# Mutating an antibody Fv against a bacterial carbohydrate-binding protein

The target is a bacterial carbohydrate-binding protein, or possibly one domain of it.

Target sequence: MKETTPDTGGGQDVGGIDSQDWIAFGNVQIPRTGTYLVEYRVATPNNNGKISLDINSGATVLGEIDVPNTGSFASYRTVSHVVQITAGTYQFGLYAVTGGFDLNWWKITQLY

The site centres on an acidic loop containing D18 and the strand that follows through D21 and W22, with F73, Q91 and D102 also in reach.

Starting heavy (VH) and light (VL) chains: VH: EVQLQQSGPELVKPGASVKMSCKASGYTFTDFTMHWVKQKPGQGLEWIGYIRPADGYTKYNEKFKGKATLTSDKSSSTAYMELSSLTSEDSAVYYCARRRSMDYWGQGTLVTVSA VL: DIVMTQSPATLSVTPGDRVSLSCRASQSIYSNLHWYRQKSHESPRLLIKYATRLESGIPSRFSGSGSGSDFTLSINSVEPEDVGVYYCQNTGDYPFTFGSGTKLEIK

Here is the predicted structure of the unmutated complex.
């Protein structure tokens, strides 16, 4: 079930993310070893959010990214980082090292 | 020590409304979402929805839209749930629980709807 | 809604037994699954989060396994205080549905 979000154009919402929440997504097929762009659509008035992206239930951490202050929980921005991933099929985990943000969606795209 | 203290039992008539509370202590109230769960006597658990106390955002199980209204008061670190248009199907224990993995639960509020 | 199916409905055991409780989701929820125990006249208590992660303060005789749609809670040596109803909960998609529970009893 999905609810309308205050994000521009509406959409799906993973919801409010609390510190030390871990949310699994997968199984995602990564067809080629290489560099991937990971994007997160977030909203928060807080300055200290941080996401750690992992595979295989935390066995391998691919990278971390700070969640910036976006002005409010109604003001969404897309933030991104690049990570290296070996070809395979994975369950991805999004771990909130520090929460206090809303996550609308995330996306992974091959760059190289 | 994290604690969630819920308001006492309610005996109410069909058609009425009831508002119950969940007072949080031992942590920063606005740092975590608060979830609500229904348990009818001798039965399982139903997720009602959550509130984000920092800004009052709510998300509901569609089954409870129009039945439950979630609010909170940052100054008193208290979450509230109001149930409207009560029927015998609303007779249950109602719990508040912190965050989606529900690491702390209140003791429950018993609502009994009786003619 | 994702339906969470628990089996067996009731499990009667002797102290010291190893037991396994099953929880099955109607579609994949990956590892977004939590286990609770509810003792008589008490609120539920979190035991295992995200399918496999033992909550702080929970005895190590409890463990969780599985991902996707099939999950197991194991107790490697049941103790009398483990009596209660065990629930699994989906947080992979809204609404966050619970299973119907497994009642654990001592013979």
């Amino acid at each position: 079930m999905k609810e309308t979000t205050p994000d521009t154009g509406g959409g799906q919402d993973v919801g409010g993310i609390d510190s030390q929440d871990w949310i699994a997504f997968g199984n995602v097929q990564i067809p080629r070893t290489g560099t991937y762009l990971v994007e997160y659509r977030v909203a928060t008035p807080n300055n200290n959010g941080k996401i750690s992206l992992d595979i295989n239930s935390g066995a391998t951490v691919l990278g971390e990214i700070d969640v910036p202050n976006t002005g409010s929980f109604a003001s969404y921005r897309t933030v991104s980082h690049v990570v290296q991933i070996t070809a395979g099929t994975y369950q991805f985990g999004l771990y909130a090292v520090t929460g206090g943000f809303d996550l609308n969606w995330w996306k992974i795209t091959q760059l190289y | 020590e994290v604690q969630l203290q819920q308001s006492g039992p309610e005996l109410v008539k069909p058609g009425a409304s009831v508002k119950m509370s969940c007072k949080a202590s031992g942590y920063t109230f606005t740092d975590f979402t608060m979830h609500w769960v229904k348990q009818k006597p001798g039965q399982g658990l139903e997720w009602i929805g959550y509130i984000r106390p920092a800004d009052g955002y709510t998300k509901y199980n569609e089954k409870f839209k129009g039945k439950a209204t979630l609010t909170s008061d940052k100054s008193s670190s208290t979450a509230y749930m109001e149930l409207s248009s009560l029927t015998s199907e609303d007779s249950a224990v109602y719990y508040c629980a912190r965050r989606r993995s529900m690491d702390y639960w209140g003791q429950g509020t018993l609502v009994t709807v009786s003619a | 809604d994702i339906v969470m199916t628990q089996s067996p409905a009731t499990l009667s055991v002797t102290p010291g037994d190893r037991v396994s409780l099953s929880c099955r989701a109607s579609q994949s929820i990956y590892s977004n699954l939590h286990w609770y125990r509810q003792k008589s006249h008490e609120s539920p208590r979190l035991l295992i989060k995200y399918a496999t992660r033992l909550e702080s303060g929970i005895p190590s005789r409890f463990s969780g396994s599985g991902s996707g749609s099939d999950f197991t809670l194991s107790i490697n040596s049941v103790e009398p205080e483990d009596v209660g109803v065990y629930y699994c909960q989906n947080t992979g998609d809204y609404p966050f549905t619970f299973g119907s529970g497994t009642k654990l009893e001592i013979k």

Numbering is sequential along each chain. Binder residues are marked heavy or light; unmarked residues in contacts belong to the target. All structures and outcomes here are computed predictions, not assay results.

## Trial 1: heavy T33→I, heavy Y50→I, light Y94→W

Problem: Heavy T33 (CDR-H1) hydrogen-bonds to D18, heavy Y50 (CDR-H2) to the G16 backbone, and light Y94 (CDR-L3) to the M1 and V14 backbones. Do these mutations strengthen predicted binding over the starting design?

Solution: No, predicted binding weakens sharply, and no reliable pose emerges. Each mutation removes a hydroxyl, which may matter, but their effects cannot be separated here.

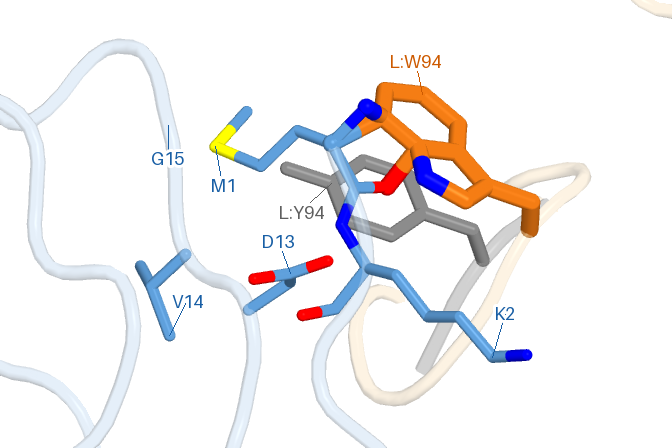
Light Y94→W near target M1, D13 and V14, with the old side chain gray, the new one orange and the target blue. Throughout, dashed lines are the polar contacts of just the one model drawn; the text counts only contacts that most of the models share.

## Trial 2: heavy T33→R

Problem: Heavy T33 rests against D18, hydrogen-bonding through both side chain and backbone. How does arginine change predicted binding?

Solution: It leaves it about as is. Arginine keeps the backbone bond, lies against G16 and forms salt bridges with D18 and D102, but heavy Y50 loses its bond to G16. Gains and losses plausibly cancel, and threonine stays.

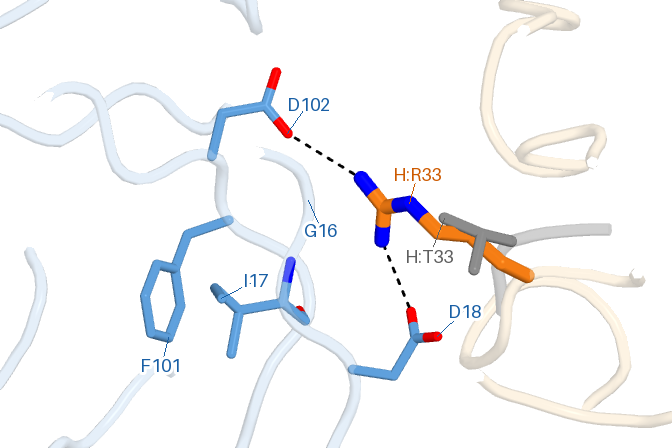
Heavy T33→R near target G16, D18 and D102.

## Trial 3: heavy Y50→V

Problem: Heavy Y50 hydrogen-bonds to the G16 backbone. Would you expect valine to destabilise the complex?

Solution: Yes, severe destabilisation is predicted, and the model finds no convincing placement. Trial 2 tolerates losing that bond, so the ring's bulk probably matters too, covering a glycine-rich stretch that valine cannot reach.

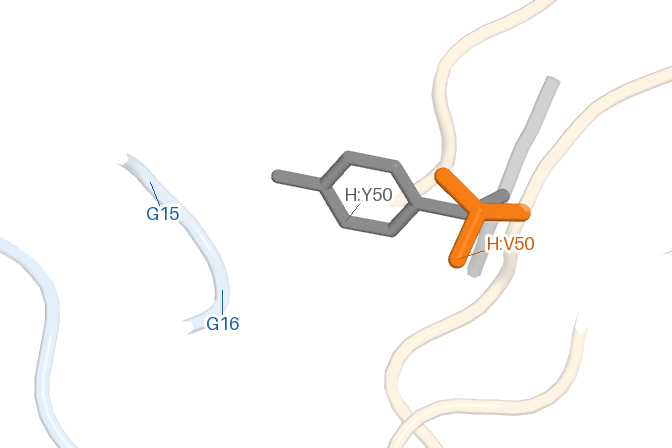
Heavy Y50→V near target G15 and G16.

## Trial 4: heavy R99→H

Problem: Heavy R99 (CDR-H3) forms a salt bridge with D21 and hydrogen-bonds to the S19 backbone. What would you anticipate from histidine?

Solution: A steep decline in predicted binding, with no dependable pose. Histidine is shorter and mostly neutral, so it probably lacks the reach and charge this acidic patch favors.

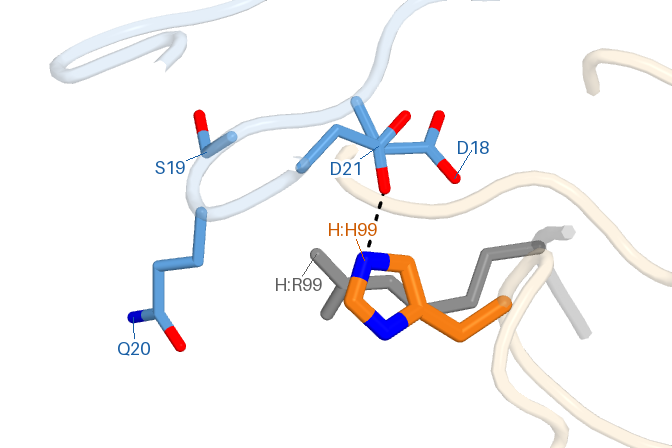
Heavy R99→H near target D18, S19 and D21.

## Trial 5: heavy F32→Y

Problem: Heavy F32 (CDR-H1) sits against D18. Does tyrosine bring stronger predicted binding?

Solution: No, predicted binding roughly matches the best design so far. The ring still meets D18, and the added hydroxyl apparently finds no partner. Phenylalanine stays.

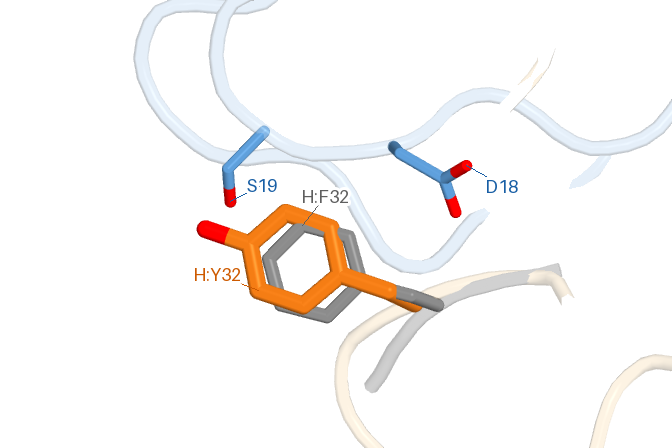
Heavy F32→Y near target D18 and S19.

## Trial 6: light Y94→M

Problem: Light Y94 hydrogen-bonds to the V14 backbone and pairs backbone to backbone with M1. How does methionine change predicted binding?

Solution: It erodes it badly, leaving the pose uncertain. A flexible chain may be a poor substitute for a rigid ring in supporting this part of CDR-L3.

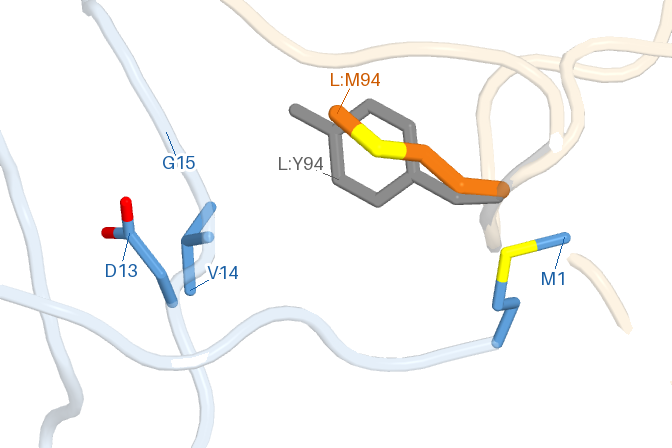
Light Y94→M, laid onto the earlier design's pose, near target M1, D13 and V14.

## Trial 7: heavy D31→F

Problem: Heavy D31 (CDR-H1) only grazes D18. Would you expect phenylalanine to destabilise the complex?

Solution: Yes, the complex is predicted to be far less stable, with no trustworthy pose. So slight an original contact does not explain the loss.

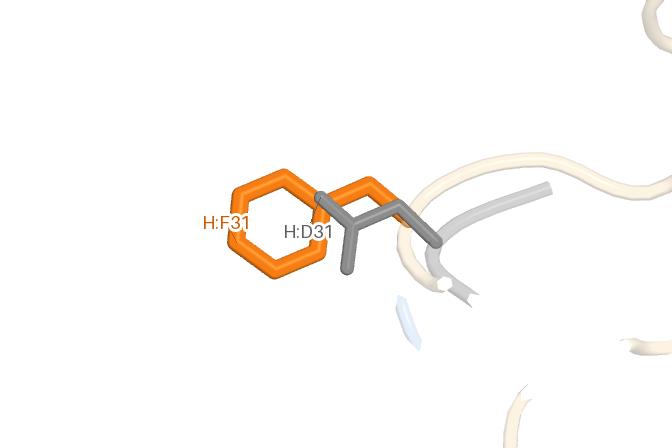
Heavy D31→F, with no target residue close enough to draw.

## Trial 8: heavy R99→K, light T91→Y, light Y94→F

Problem: Heavy R99 engages S19 and D21, light T91 (CDR-L3) has no lasting target contact, and light Y94 bonds to M1 and V14. What would you anticipate from these mutations together?

Solution: An improvement in predicted binding, and all three carry forward into the new best design so far. Heavy K99 keeps the S19 bond and leans on D18, though without the D21 salt bridge in this model. Light Y91 hydrogen-bonds to the W22 backbone, while light F94 merely brushes D13.

Nearby, light Y50 shifts its hydrogen bond from the W22 backbone to that of Q20, and heavy R100 trades a bond with G16 for one with D18. Fuller bonding along the target strand may help, but no single mutation can take the credit.

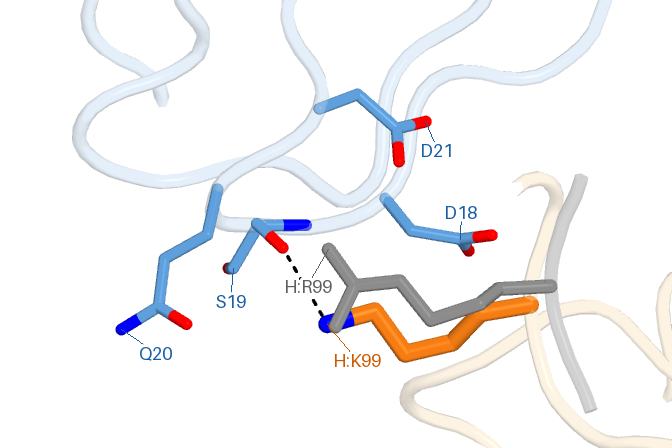
Heavy R99→K near target D18, S19 and D21.

## Trial 9: heavy T33→V, heavy Y57→E, light Y91→T

Problem: Heavy T33 bonds to D18 and light Y91 to W22, while heavy Y57 (CDR-H2) now has no consistent contact. Do these mutations strengthen predicted binding?

Solution: No, predicted binding weakens greatly, and no clear pose remains. Removing hydrogen-bonding groups or adding negative charge against an acidic site could each contribute.

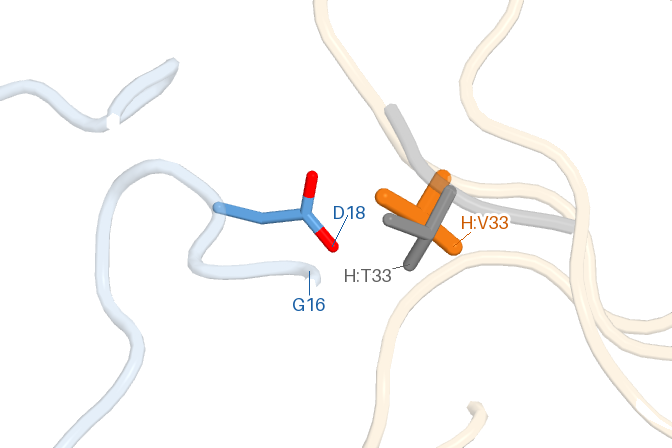
Heavy T33→V near target G16 and D18.

## Trial 10: heavy R52→V, heavy K99→H, light Y50→Q

Problem: Heavy R52 (CDR-H2) lies on F73 and forms a salt bridge with D102. Heavy K99 meets D18 and S19, and light Y50 (CDR-L2) meets Q20 and W22. How do these mutations change predicted binding?

Solution: They erode it severely, and the model cannot place the binder reliably. Histidine at heavy 99 is already costly alone in trial 4, so the other mutations cannot be judged separately.

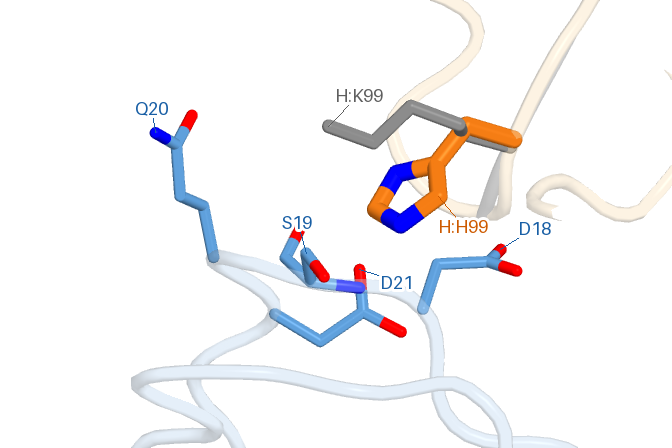
Heavy K99→H, laid onto the earlier design's pose, near target D18, S19 and D21.

## Trial 11: light F94→G

Problem: Light F94 makes only glancing contact with D13. Would you expect glycine to destabilise the complex?

Solution: Yes, strong destabilisation is predicted. Glycine makes no stable contact, although heavy K59 gains a salt bridge with D13, heavy R100 meets G16 and light Y50 bonds to W22. These contacts do not explain the drop; as in trial 6, the ring may support the binder's own loop.

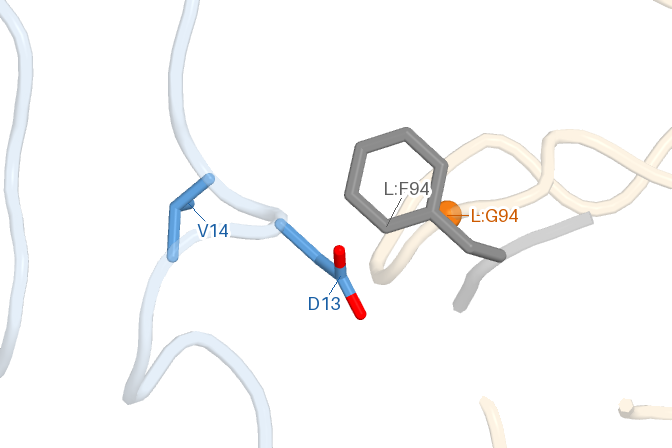
Light F94→G near target D13 and V14.

## Trial 12: light Y91→K

Problem: Light Y91 hydrogen-bonds to the W22 backbone. What would you anticipate from lysine?

Solution: A decline in predicted binding. Lysine finds no regular partner, and light Y50 takes over the W22 bond. A flexible, charged chain seems to fit this spot less well than tyrosine.

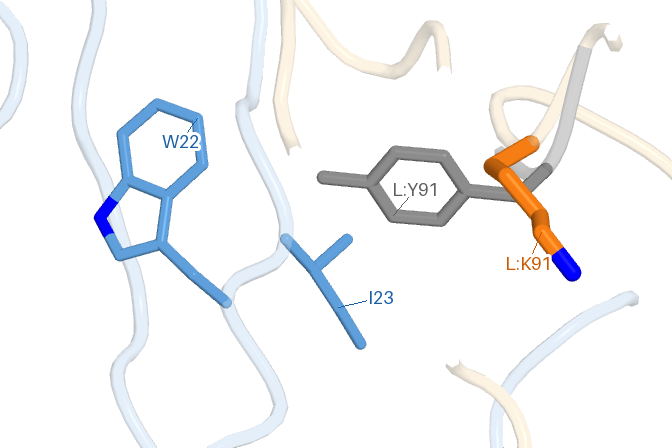
Light Y91→K near target W22 and I23.

## Trial 13: heavy F32→R, heavy T33→Y, light Y50→L

Problem: Heavy F32 and T33 both contact D18, while light Y50 bonds to Q20 and rests on W22. Do these mutations strengthen predicted binding?

Solution: No, predicted binding is much weaker, with no credible pose. Reshaping the surface around D18 or losing the ring against W22 could be responsible.

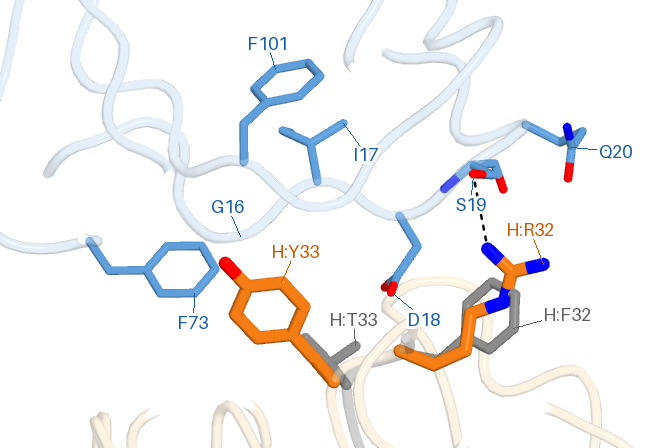
Heavy T33→Y and F32→R near target G16, D18 and F73.

## Trial 14: light Y91→L

Problem: Light Y91 offers the W22 backbone a hydroxyl. How does leucine change predicted binding?

Solution: It erodes it. Leucine holds no persistent contact, and light Y50 again picks up the W22 bond. Together with trial 12, this suggests that neither charge nor hydrophobic bulk replaces tyrosine's ring and hydroxyl.

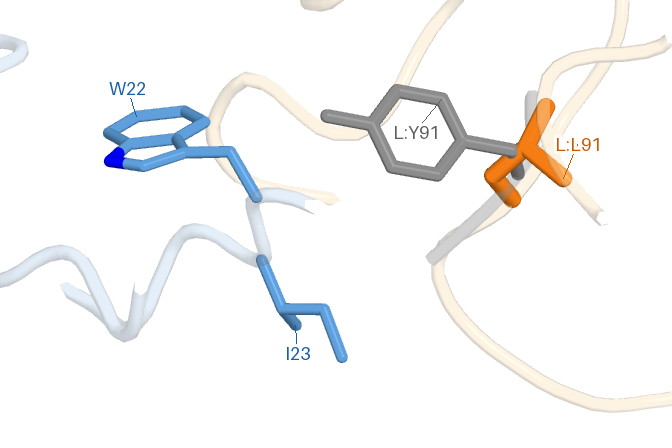
Light Y91→L near target W22 and I23.

## Trial 15: light S31→G

Problem: Light S31 (CDR-L1) touches W22 and hydrogen-bonds to Q91 through side chain and backbone. Would you expect glycine to destabilise the complex?

Solution: No, predicted stability stays about the same. The backbone bond to Q91 survives, and light Y91 settles against W22, perhaps compensating for the missing side chain. Serine stays.

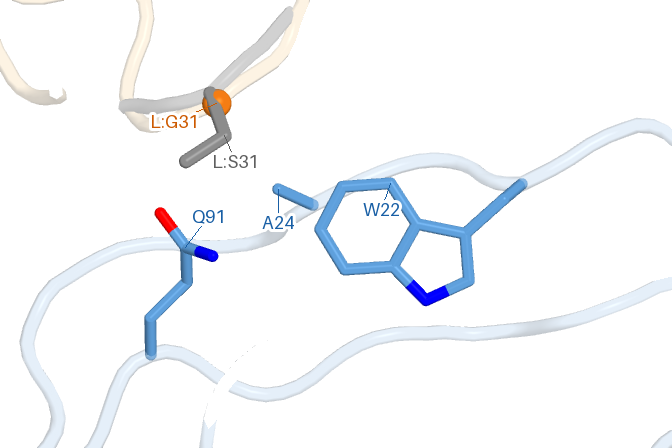
Light S31→G near target W22, A24 and Q91.

## Trial 16: heavy D103→N

Problem: Heavy D103 (CDR-H3) makes no sustained contact with the target. What would you anticipate from asparagine?

Solution: An improvement in predicted binding, and the mutation is kept. Asparagine also stays clear of the target, and heavy R100 loses its backbone bond to D18, so contacts do not explain the gain. Removing a negative charge may ease repulsion from the acidic site.

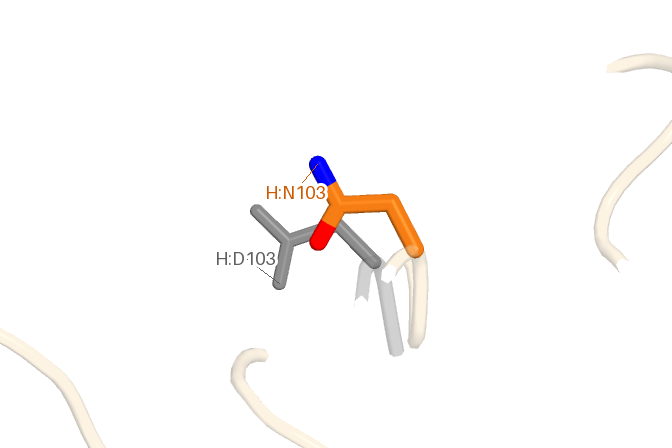
Heavy D103→N, with no target residue close enough to draw.

## What this target wants from a binder

The best design overall carries heavy R99→K, heavy D103→N, light T91→Y and light Y94→F. It is predicted to bind far better than the starting design, with moderate confidence in the modelled interface.

Final sequences: VH: EVQLQQSGPELVKPGASVKMSCKASGYTFTDFTMHWVKQKPGQGLEWIGYIRPADGYTKYNEKFKGKATLTSDKSSSTAYMELSSLTSEDSAVYYCARKRSMNYWGQGTLVTVSA VL: DIVMTQSPATLSVTPGDRVSLSCRASQSIYSNLHWYRQKSHESPRLLIKYATRLESGIPSRFSGSGSGSDFTLSINSVEPEDVGVYYCQNYGDFPFTFGSGTKLEIK

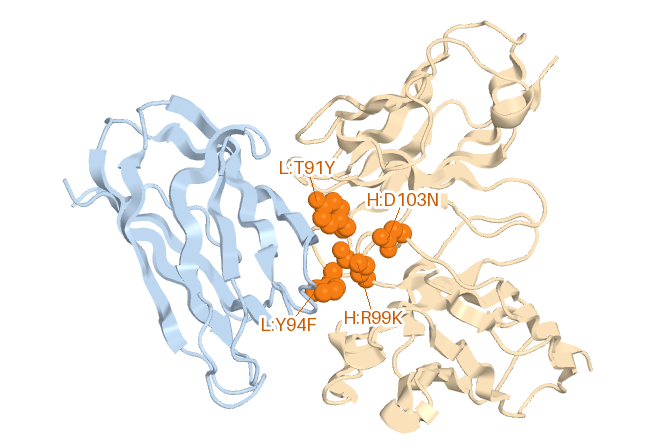
The final complex, with the target pale blue, the binder pale orange and mutated side chains as orange spheres.

The predictions favor long, positive side chains facing the target's acids. In the final model, heavy K99 and R100 both form salt bridges with D21, and heavy R52 pairs with D102. Around D18, they accept phenylalanine or tyrosine at heavy 32, and threonine or arginine at heavy 33. Neutral asparagine is preferred to aspartate at heavy 103.

They also favor tyrosines that reach exposed target backbone: heavy Y50 at G16 and light Y91 at W22. Light Y50 does likewise at Q20, though it is never mutated alone. Light Y30 and N32 extend the interface along A24 to G26, while light 31 accepts serine or glycine. Light 94 appears to need a phenylalanine or tyrosine ring.

The predictions argue against histidine at heavy 99, valine at heavy 50, phenylalanine at heavy 31, lysine or leucine at light 91, and methionine or glycine at light 94.